# Fitting a nanobody to a YlxR domain surface

This site on a bacterial YlxR domain-containing protein poses a mixed chemical problem. Flexible, positively charged arginines and lysines lie among polar glutamines and small nonpolar side chains, so a binder must cover the greasy patches while leaving the charges paired or in water. All structures and binding outcomes here come from computation, and none from measurement.

Target sequence: MALPNWYRRCIGCGEGRDKRKMLRIVKNKGQAPELDLQQKKPGRGAYVCPNSQCVMLARKKRGLERSFRCSVDDQIYEKLIQQVSAVENRKS

Starting nanobody: QVQLQESGGGLVQAGGSLRLSCAASGRTSSIYNMGWFRQAPGKEREFVAAILYINDYTYDADSVKGRFAISRDNAKNTVYLQMNSLKPEDTAVYYCAATDLVTITVGPDEYDYWGQGTQVTVSS

This is the structural model for those sequences.
């Protein structure tokens, strides 16, 4: 069964959706993983829903490490949590 | 369901400035991306600028880069377009738009919610 090119699964909750509704983290050989807001950087991508629950679950499950098959500095998870929490707080 | 309301349009002489506002109301929790488009008579609606709520990342169309700046108020669901050094070719109806996409998007078809528009007229 072929899935559309825009379809990806969240590394936190495992739910599939349009990749443009998720945050992309990109990994290139010899470089630290980084947030790719435009989804245009070359490299292996991992996707997570833009909310703190999914980011925290991804961190607990080591979702980036599994996706990239390498060790990942916790700093990228902390950055993601900070970014999504700031957005969530604008609504209170 | 999200409702968008523009304000701040009007008549201004070339070289002048205007500040447009767009207030969002309703179920705004899924809105991560807001932008401005404009449409001159007889032309297609064109992208002007957009801002991501994730980190306030902004992107401006080349035709307005350096003259227009999009911003937002963290305390309100309001987005602004500061328009400086206005030219007669900036005359158009300006529309605010919103989407749940988390990437900057320039295509009008990718925006789910639209305001009714505000007229900006730049006289020579």
């Amino acid at each position: 069964m072929a899935l559309p090119n825009w379809y990806r699964r969240c590394i936190g909750c495992g739910e599939g959706r349009d990749k443009r509704k998720m945050l992309r983290i990109v990994k290139n050989k010899g470089q630290a993983p980084e947030l790719d807001l435009q989804q245009k950087k070359p490299g292996r991508g991992a996707y997570v829903c833009p909310n703190s629950q999914c980011v925290m679950l991804a961190r607990k499950k080591r979702g980036l490490e599994r996706s990239f098959r390498c060790s990942v500095d916790d700093q990228i998870y902390e950055k993601l949590i900070q970014q999504v929490s700031a957005v969530e707080n604008r609504k209170s | 369901q999200v409702q968008l309301q523009e304000s701040g349009g009007g008549l201004v002489q070339a070289g002048g400035s205007l500040r447009l506002s767009c207030a969002a109301s309703g179920r705004t929790s899924s809105i991560y991306n807001m932008g401005w488009f404009r449409q001159a008579p007889g032309k297609e609606r064109e992208f002007v600028a957009a801002i991501l709520y994730i980190n306030d990342y902004t992107y401006d169309a080349d035709s307005v880069k350096g003259r227009f700046a999009i911003s937002r108020d963290n305390a309100k669901n309001t987005v602004y377009l500061q328009m400086n050094s206005l030219k007669p070719e900036d005359t158009a109806v300006y529309y605010c738009a919103a989407t749940d996409l988390v990437t900057i998007t320039v295509g009008p078809d990718e925006y789910d919610y639209w305001g009714q528009g505000t007229q900006v007229t730049v006289s020579s």

Residues are numbered sequentially along each chain, without an antibody scheme. Each design edits the running best, initially the starting nanobody.

## CDR1 and CDR2 beside the target helix

Design 1 is I31D/Y53W/D100E. Binder Ile31 makes a backbone hydrogen bond with target Arg90, Tyr53 rests against that arginine, and Asp100 forms a salt bridge with target Lys21. What happens to complex formation?

Prediction: It is disfavoured. No reliable binding pose emerges, so contacts cannot show which edit is responsible.

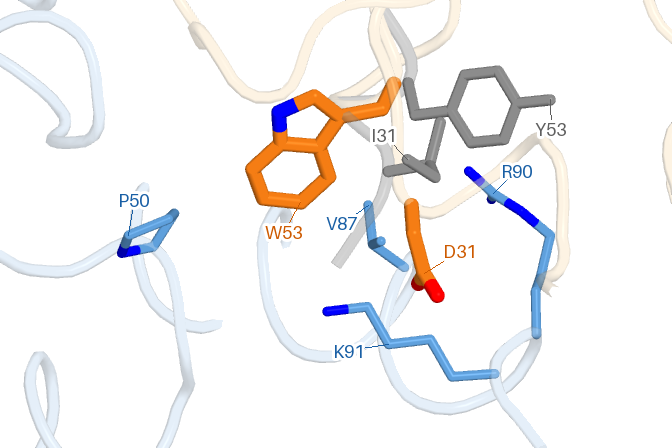
Y53W and I31D near target Val87, Arg90 and Lys91, with old side chains gray, new ones orange and target residues blue. These views use one predicted model apiece and draw its polar contacts as dashes; some don't hold up in repeat predictions, and the text doesn't count them.

Design 2 is S29I/I31G/Y53W. Binder Ser29 and Ile31 make backbone hydrogen bonds with target Lys91 and Arg90 respectively, and Tyr53 leans on the latter. Is the effect on affinity positive, negative or null?

Prediction: Negative. The nanobody shifts, and both hydrogen bonds go. Trp53 makes its own to target Arg90 and takes over target Pro50 and Val87 from binder Tyr32. These gains, even with a salt bridge from binder Asp56 to Arg90, apparently fail to repay the loosening of CDR1.

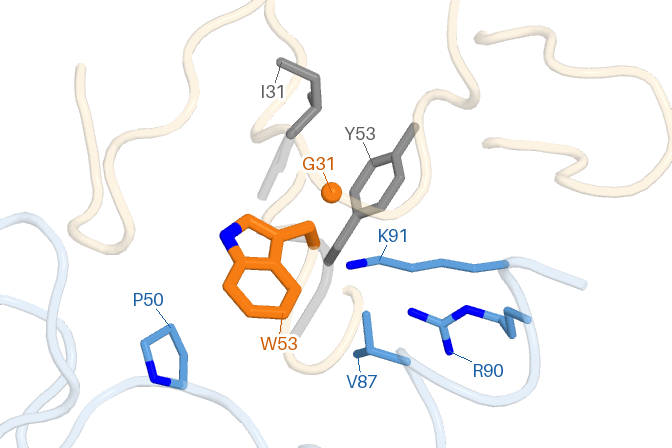
Y53W and I31G beside target Pro50, Val87, Arg90 and Lys91.

Design 3 is I31M/Y53W/D100E. Binder Ile31 and Tyr53 meet target Arg90, while Asp100 pairs with target Lys21. In what direction, if any, does binding move?

Prediction: It stays about where it is, and the edits are not kept. Met31 and Trp53 both lie against target Pro50 and Val87, Glu100 retains the salt bridge, and binder Tyr32 loses Val87. Only position 31 differs from design 1, so methionine outperforms aspartate in this background, perhaps because a carboxylate suits that nonpolar patch poorly.

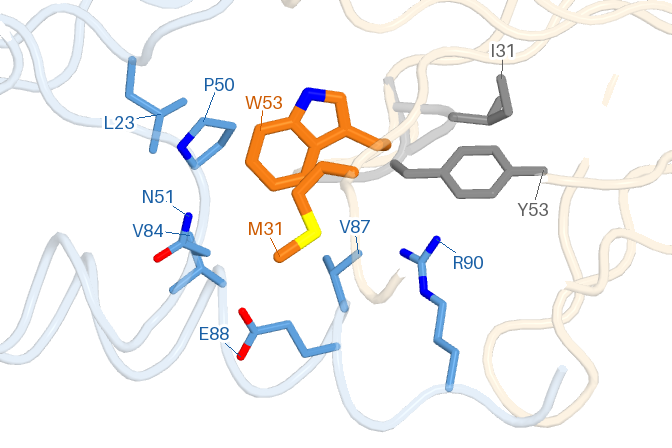
Y53W and I31M with target Pro50, Val84, Val87, Glu88 and Arg90.

## The nonpolar patch and the Arg20 loop

Design 4 is Y32R/Y53F/I54K. Binder Tyr32 covers target Pro50 and Val87, Tyr53 meets target Arg90, and Ile54 nestles among target Leu23, Gln83 and Val87. Are these edits likely to strengthen binding?

Prediction: No, they probably weaken it greatly. The complex has no dependable pose. One plausible cause is placing two positive charges against a largely nonpolar patch with basic neighbours.

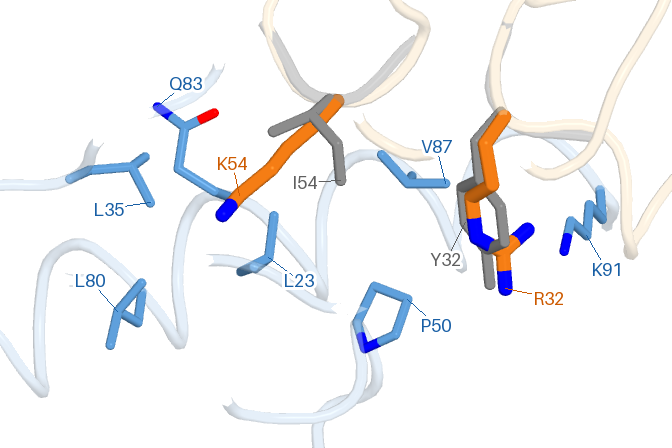
I54K and Y32R laid onto the earlier pose, near target Leu23, Pro50, Gln83 and Val87.

Design 5 is I54R/D100R/V102A. Binder Ile54 sits on the nonpolar patch and Asp100 pairs with target Lys21. Val102 shares a backbone-to-backbone hydrogen bond with target Arg20 and touches target Lys21, Met22 and Pro50. Which binds more strongly, this design or the running best?

Prediction: The running best, by far. The variant cannot be placed with confidence. Arg100 may turn attraction into repulsion, while the other edits remove nonpolar surface, but their shares cannot be separated.

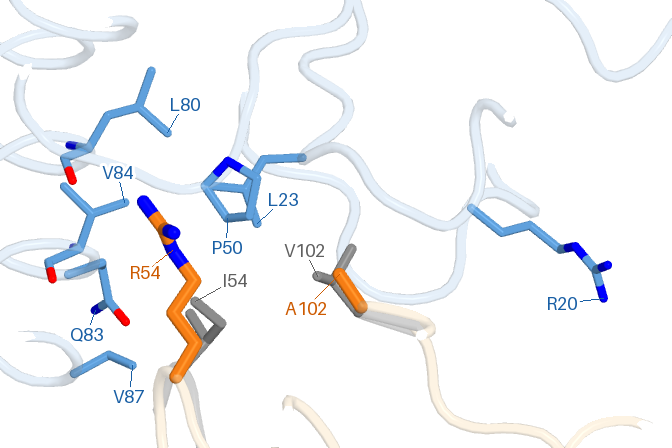
V102A and I54R superimposed on the earlier pose, with target Arg20, Leu23, Pro50 and Val87.

Design 6 is S29A/Y57F/V102N/E110S. Binder Ser29 bonds to target Lys91 and Tyr57 lies against target Gln38. Val102 and Glu110 hold target Arg20 by backbone and charge respectively. Where does binding stand relative to the running best?

Prediction: Far behind, with no settled pose. Serine cannot supply the salt bridge, and asparagine brings a polar amide to a packing position, so either could contribute.

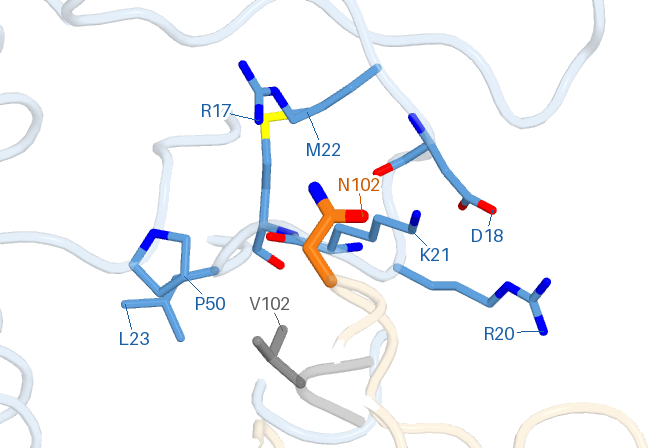
V102N overlaid on the earlier pose, among target Arg20, Lys21, Met22 and Pro50.

## CDR2 and its neighbours around Gln83 and Val87

Design 7 is I54L/N55D/D109E. Binder Ile54 contacts target Leu23, Gln83 and Val87, Asn55 touches target Leu37, and Asp109 has no lasting partner. How does complex formation respond?

Prediction: It is favoured, and this becomes the running best. Leu54 rests on target Leu23 and Pro50 and makes a backbone hydrogen bond with target Gln83. Asp55 stays on Leu37, Glu109 remains unengaged, and binder Val102 loses target Met22 and Pro50. Leucine's different branching may seat CDR2 better, and added negative charge may suit the basic site, though no edit is isolated.

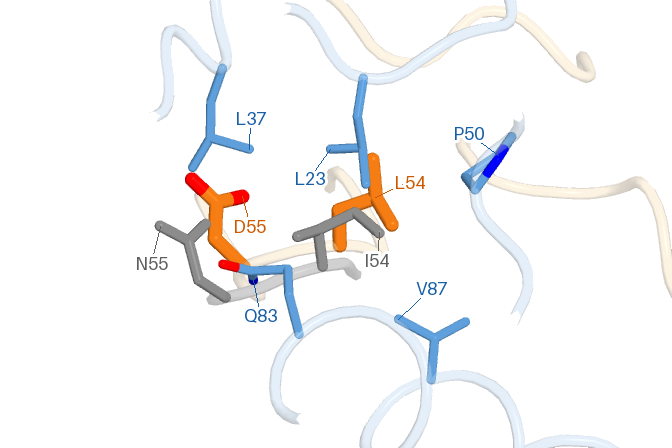
I54L and N55D with target Leu23, Leu37, Pro50, Gln83 and Val87.

Design 8 is S30D/L54T/D56G/T103P. Binder Ser30 and Asp56 graze target Lys91 and Arg90 respectively. Leu54 holds target Leu23, Pro50 and Gln83, and Thr103 meets target Gln38 and Gln39. Is the change in affinity positive, negative or null?

Prediction: Negative. In a shifted pose, Thr54 hydrogen-bonds to Gln83 but leaves Leu23 and Pro50, while Pro103 keeps both glutamines and adds target Arg20. Lost nonpolar coverage at binder position 54 may outweigh the gains.

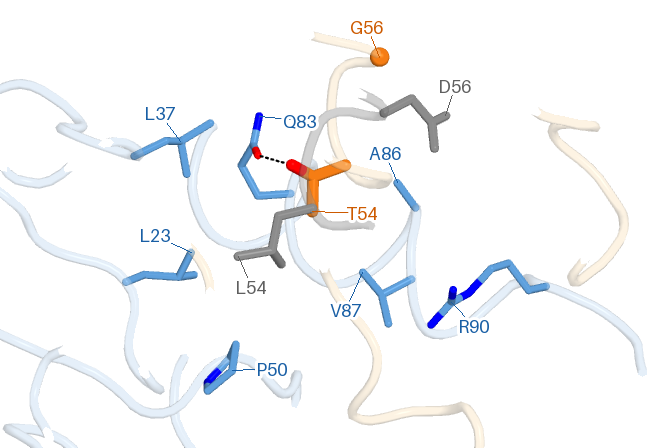
L54T and D56G near target Leu23, Pro50, Gln83 and Arg90.

Design 9 is I31L/Y32L/Y53R. Binder Ile31 now makes a backbone hydrogen bond with target Lys91. Tyr32 covers target Pro50 and Val87 and bonds to the proline's backbone, while Tyr53 skims the target helix. In which direction, if any, does binding go?

Prediction: Sharply downward. Leu31 reaches Val87, but Leu32 has no stable contact and Arg53 only brushes the helix. Hydrogen bonds to target Lys91 and Gln83 also disappear. Losing Tyr32's ring and hydroxyl is a likely contributor.

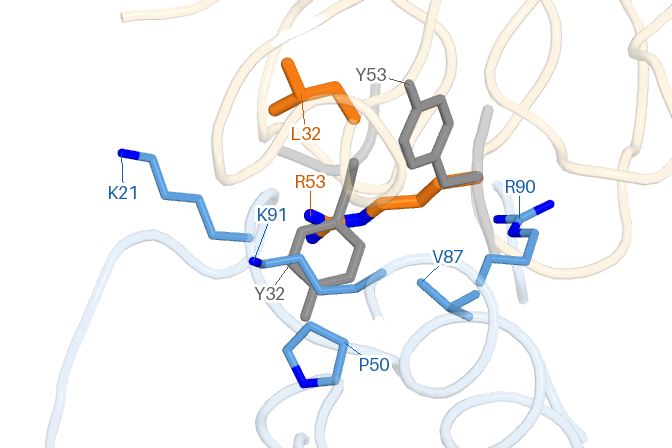
Y53R and Y32L beside target Pro50, Val87, Arg90 and Lys91.

Design 10 is S30Q/L54T/D56Q/T103S. Binder Ser30 and Asp56 lightly touch the target helix, Leu54 covers target Leu23 and Pro50, and Thr103 lies against target Gln38 and Gln39. Is stronger binding likely?

Prediction: No, it is probably much weaker, and no trustworthy pose is found. Design 8 shares L54T yet suffers less, so the other edits appear to matter too, possibly through the methyl group lost at binder position 103.

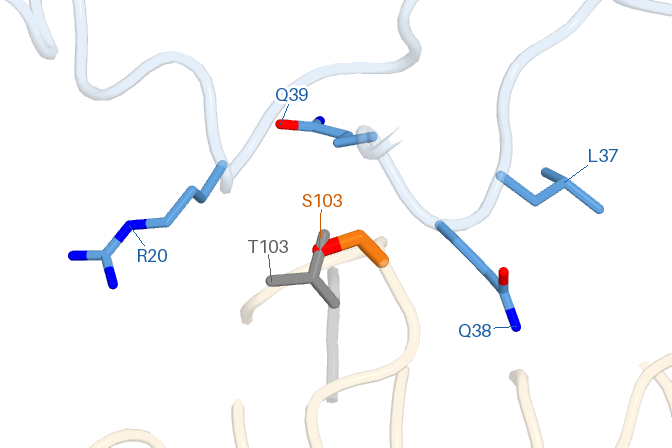
T103S with target Arg20, Leu37, Gln38 and Gln39.

## CDR3 and its neighbours along the target loops

Design 11 is L52V/Y53S/V102P. Binder Leu52 grazes target Gln38 and Tyr53 grazes the helix. Val102 bonds to the backbone of target Arg20 and rests on target Lys21. Does this design or the running best bind more strongly?

Prediction: The running best, by a wide margin. The variant has no convincing pose. Proline lacks a backbone NH and restricts loop shape, so it could disrupt the pairing with Arg20.

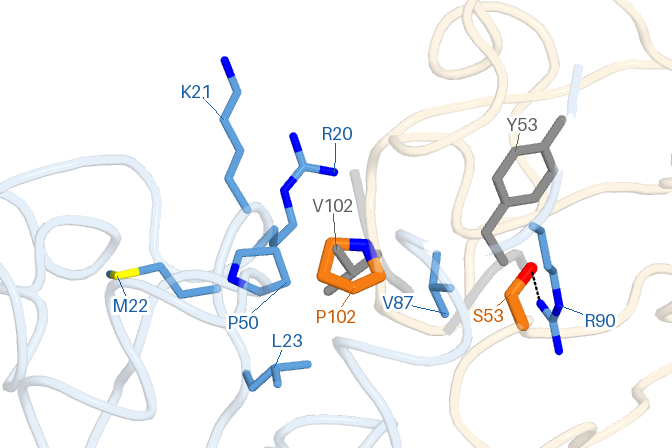
V102P and Y53S near target Arg20, Lys21, Val87 and Arg90.

Design 12 is Y32K/Y53F/D100I/E110P. Binder Tyr32 covers target Pro50 and Val87, with Tyr53 at the fringe of the helix. Asp100 and Glu110 pair with target Lys21 and Arg20 respectively. Where does this design stand in binding?

Prediction: Far behind the running best, with its placement uncertain. Removing two salt-bridging carboxylates while adding a lysine probably makes a poor match for a positive surface.

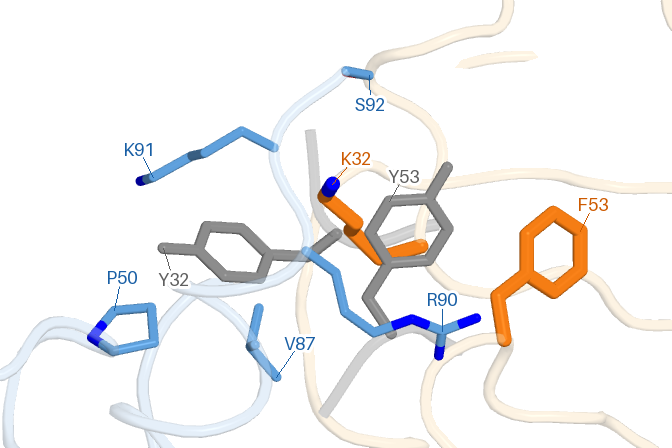
Y32K and Y53F beside target Pro50, Val87, Arg90 and Lys91.

Design 13 is L52Q/D56Q/T103W/I104Y. Binder Leu52 and Asp56 make glancing contacts with target Gln38 and Arg90 respectively. Thr103 meets target Gln38 and Gln39, and Ile104 holds Gln38 through packing and a backbone hydrogen bond. What is the outcome for complex formation?

Prediction: It is strongly disfavoured. No clear pose is available to explain why, but two adjacent aromatic side chains may be too bulky beside the glutamines.

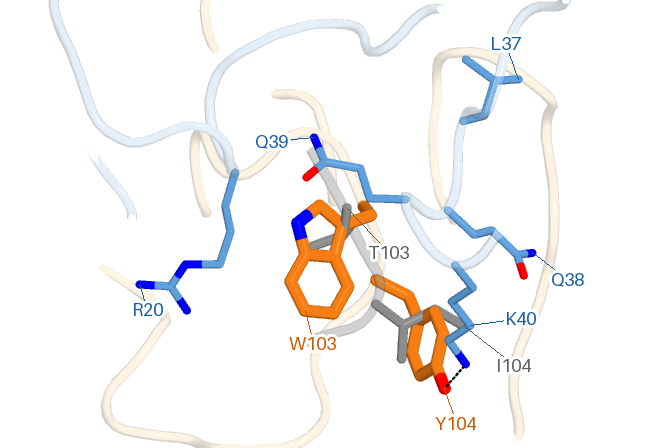
T103W and I104Y with target Arg20, Gln38, Gln39 and Lys40.

Design 14 is S29A/L54F/D56W/T103S. Binder Ser29 bonds to target Lys91, Leu54 fits against target Leu23 and Pro50, Asp56 skims target Arg90, and Thr103 touches target Gln38 and Gln39. Is the effect on affinity positive, negative or null?

Prediction: Strongly negative, without a reliable pose. Large rings may crowd CDR2. T103S also occurs in design 10, but other edits accompany it both times, leaving its role open.

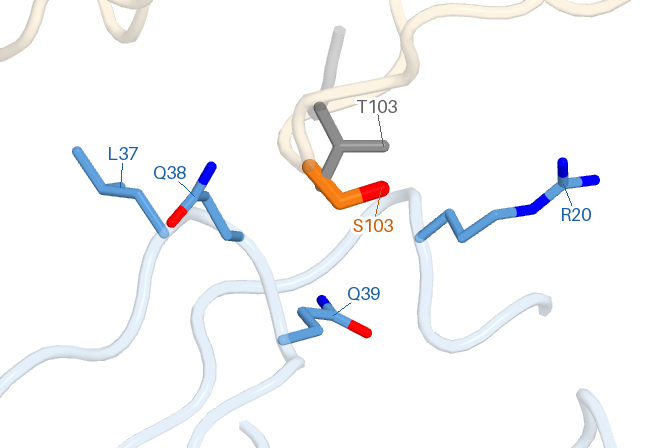
T103S near target Arg20, Leu37, Gln38 and Gln39.

Design 15 is S29T/L101I/V102A. Binder Ser29 bonds to target Lys91, while Leu101 and Val102 lie along target Arg20 and Lys21. Which way, if any, does binding move?

Prediction: Steeply downward, and no well-defined pose results. Although the edits look conservative, moving a branch at position 101 and trimming position 102 may spoil CDR3's fit against the target loop.

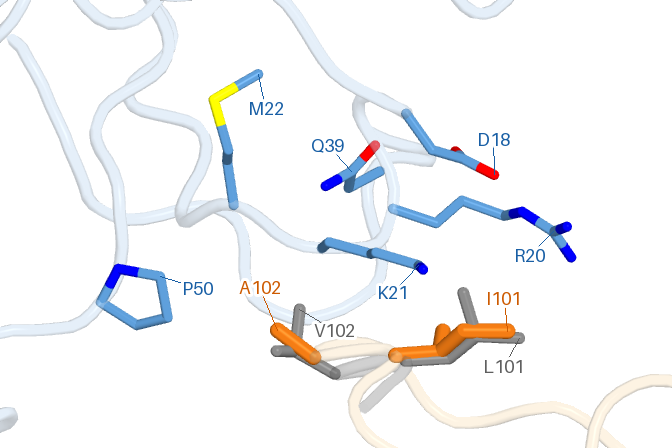
V102A and L101I among target Arg20, Lys21, Met22 and Pro50.

Design 16 is Y53L/T103I/V106T/E110D. Binder Tyr53 brushes the target helix, Thr103 meets target Gln38 and Gln39, Val106 has no regular partner, and Glu110 pairs with target Arg20. Are these edits likely to strengthen binding?

Prediction: Yes, likely, and they are carried forward. Ile103 lies against Arg20 and Gln39, and Asp110 keeps the salt bridge, while Leu53 stays peripheral and Thr106 unengaged. Binder Leu54 gains target Val87 and Val102 recovers target Met22 and Pro50, although Ile104 loses its packing against target Gln38. Isoleucine may suit the hydrocarbon stems of arginine and glutamine, but the credit belongs to the whole set.

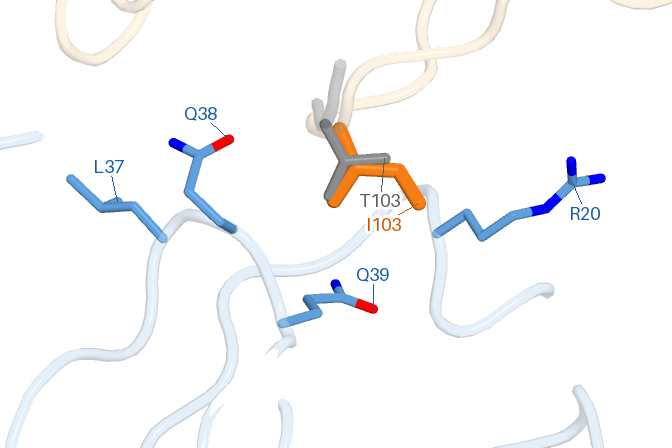
T103I with target Arg20, Leu37, Gln38 and Gln39.

## The whole interface

Design 16 is the overall best, combining I54L/N55D/D109E with Y53L/T103I/V106T/E110D. It is predicted to bind far better than the starting nanobody, with moderate confidence in the modelled interface.

Final sequence: QVQLQESGGGLVQAGGSLRLSCAASGRTSSIYNMGWFRQAPGKEREFVAAILLLDDYTYDADSVKGRFAISRDNAKNTVYLQMNSLKPEDTAVYYCAATDLVIITTGPEDYDYWGQGTQVTVSS

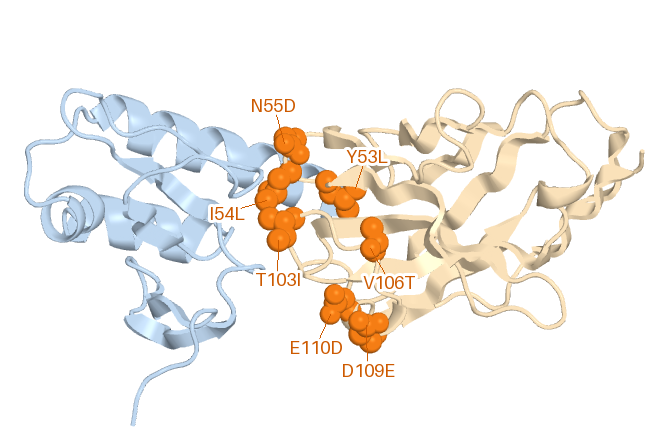
The final complex, with the target pale blue, the binder pale orange and side chains that differ from the start shown as orange spheres.

The predictions favour moderately sized nonpolar side chains flanked by acidic ones. On one side, binder Tyr32 offers a ring and a hydrogen bond at target Pro50, and Leu54 covers target Leu23 and Val87. CDR1 makes backbone hydrogen bonds with target Lys91, while binder Asp55 and Tyr57 engage target Gln38. On the other side, binder Leu101, Val102 and Ile103 line the target's Arg20 loop, with Val102 pairing backbone to backbone. Carboxylates at binder positions 100 and 110 meet target Lys21 and Arg20, and either aspartate or glutamate can form these bridges.

Because edits come in groups, most single-position preferences remain inferences. The predictions disfavour designs that replace binder Tyr32 or Val102, remove those carboxylates, put a charged, polar or aromatic residue at position 54, or crowd positions 103 and 104 with rings. They favour keeping the backbone pairing and salt bridges while adjusting the shape of the aliphatic side chains around them.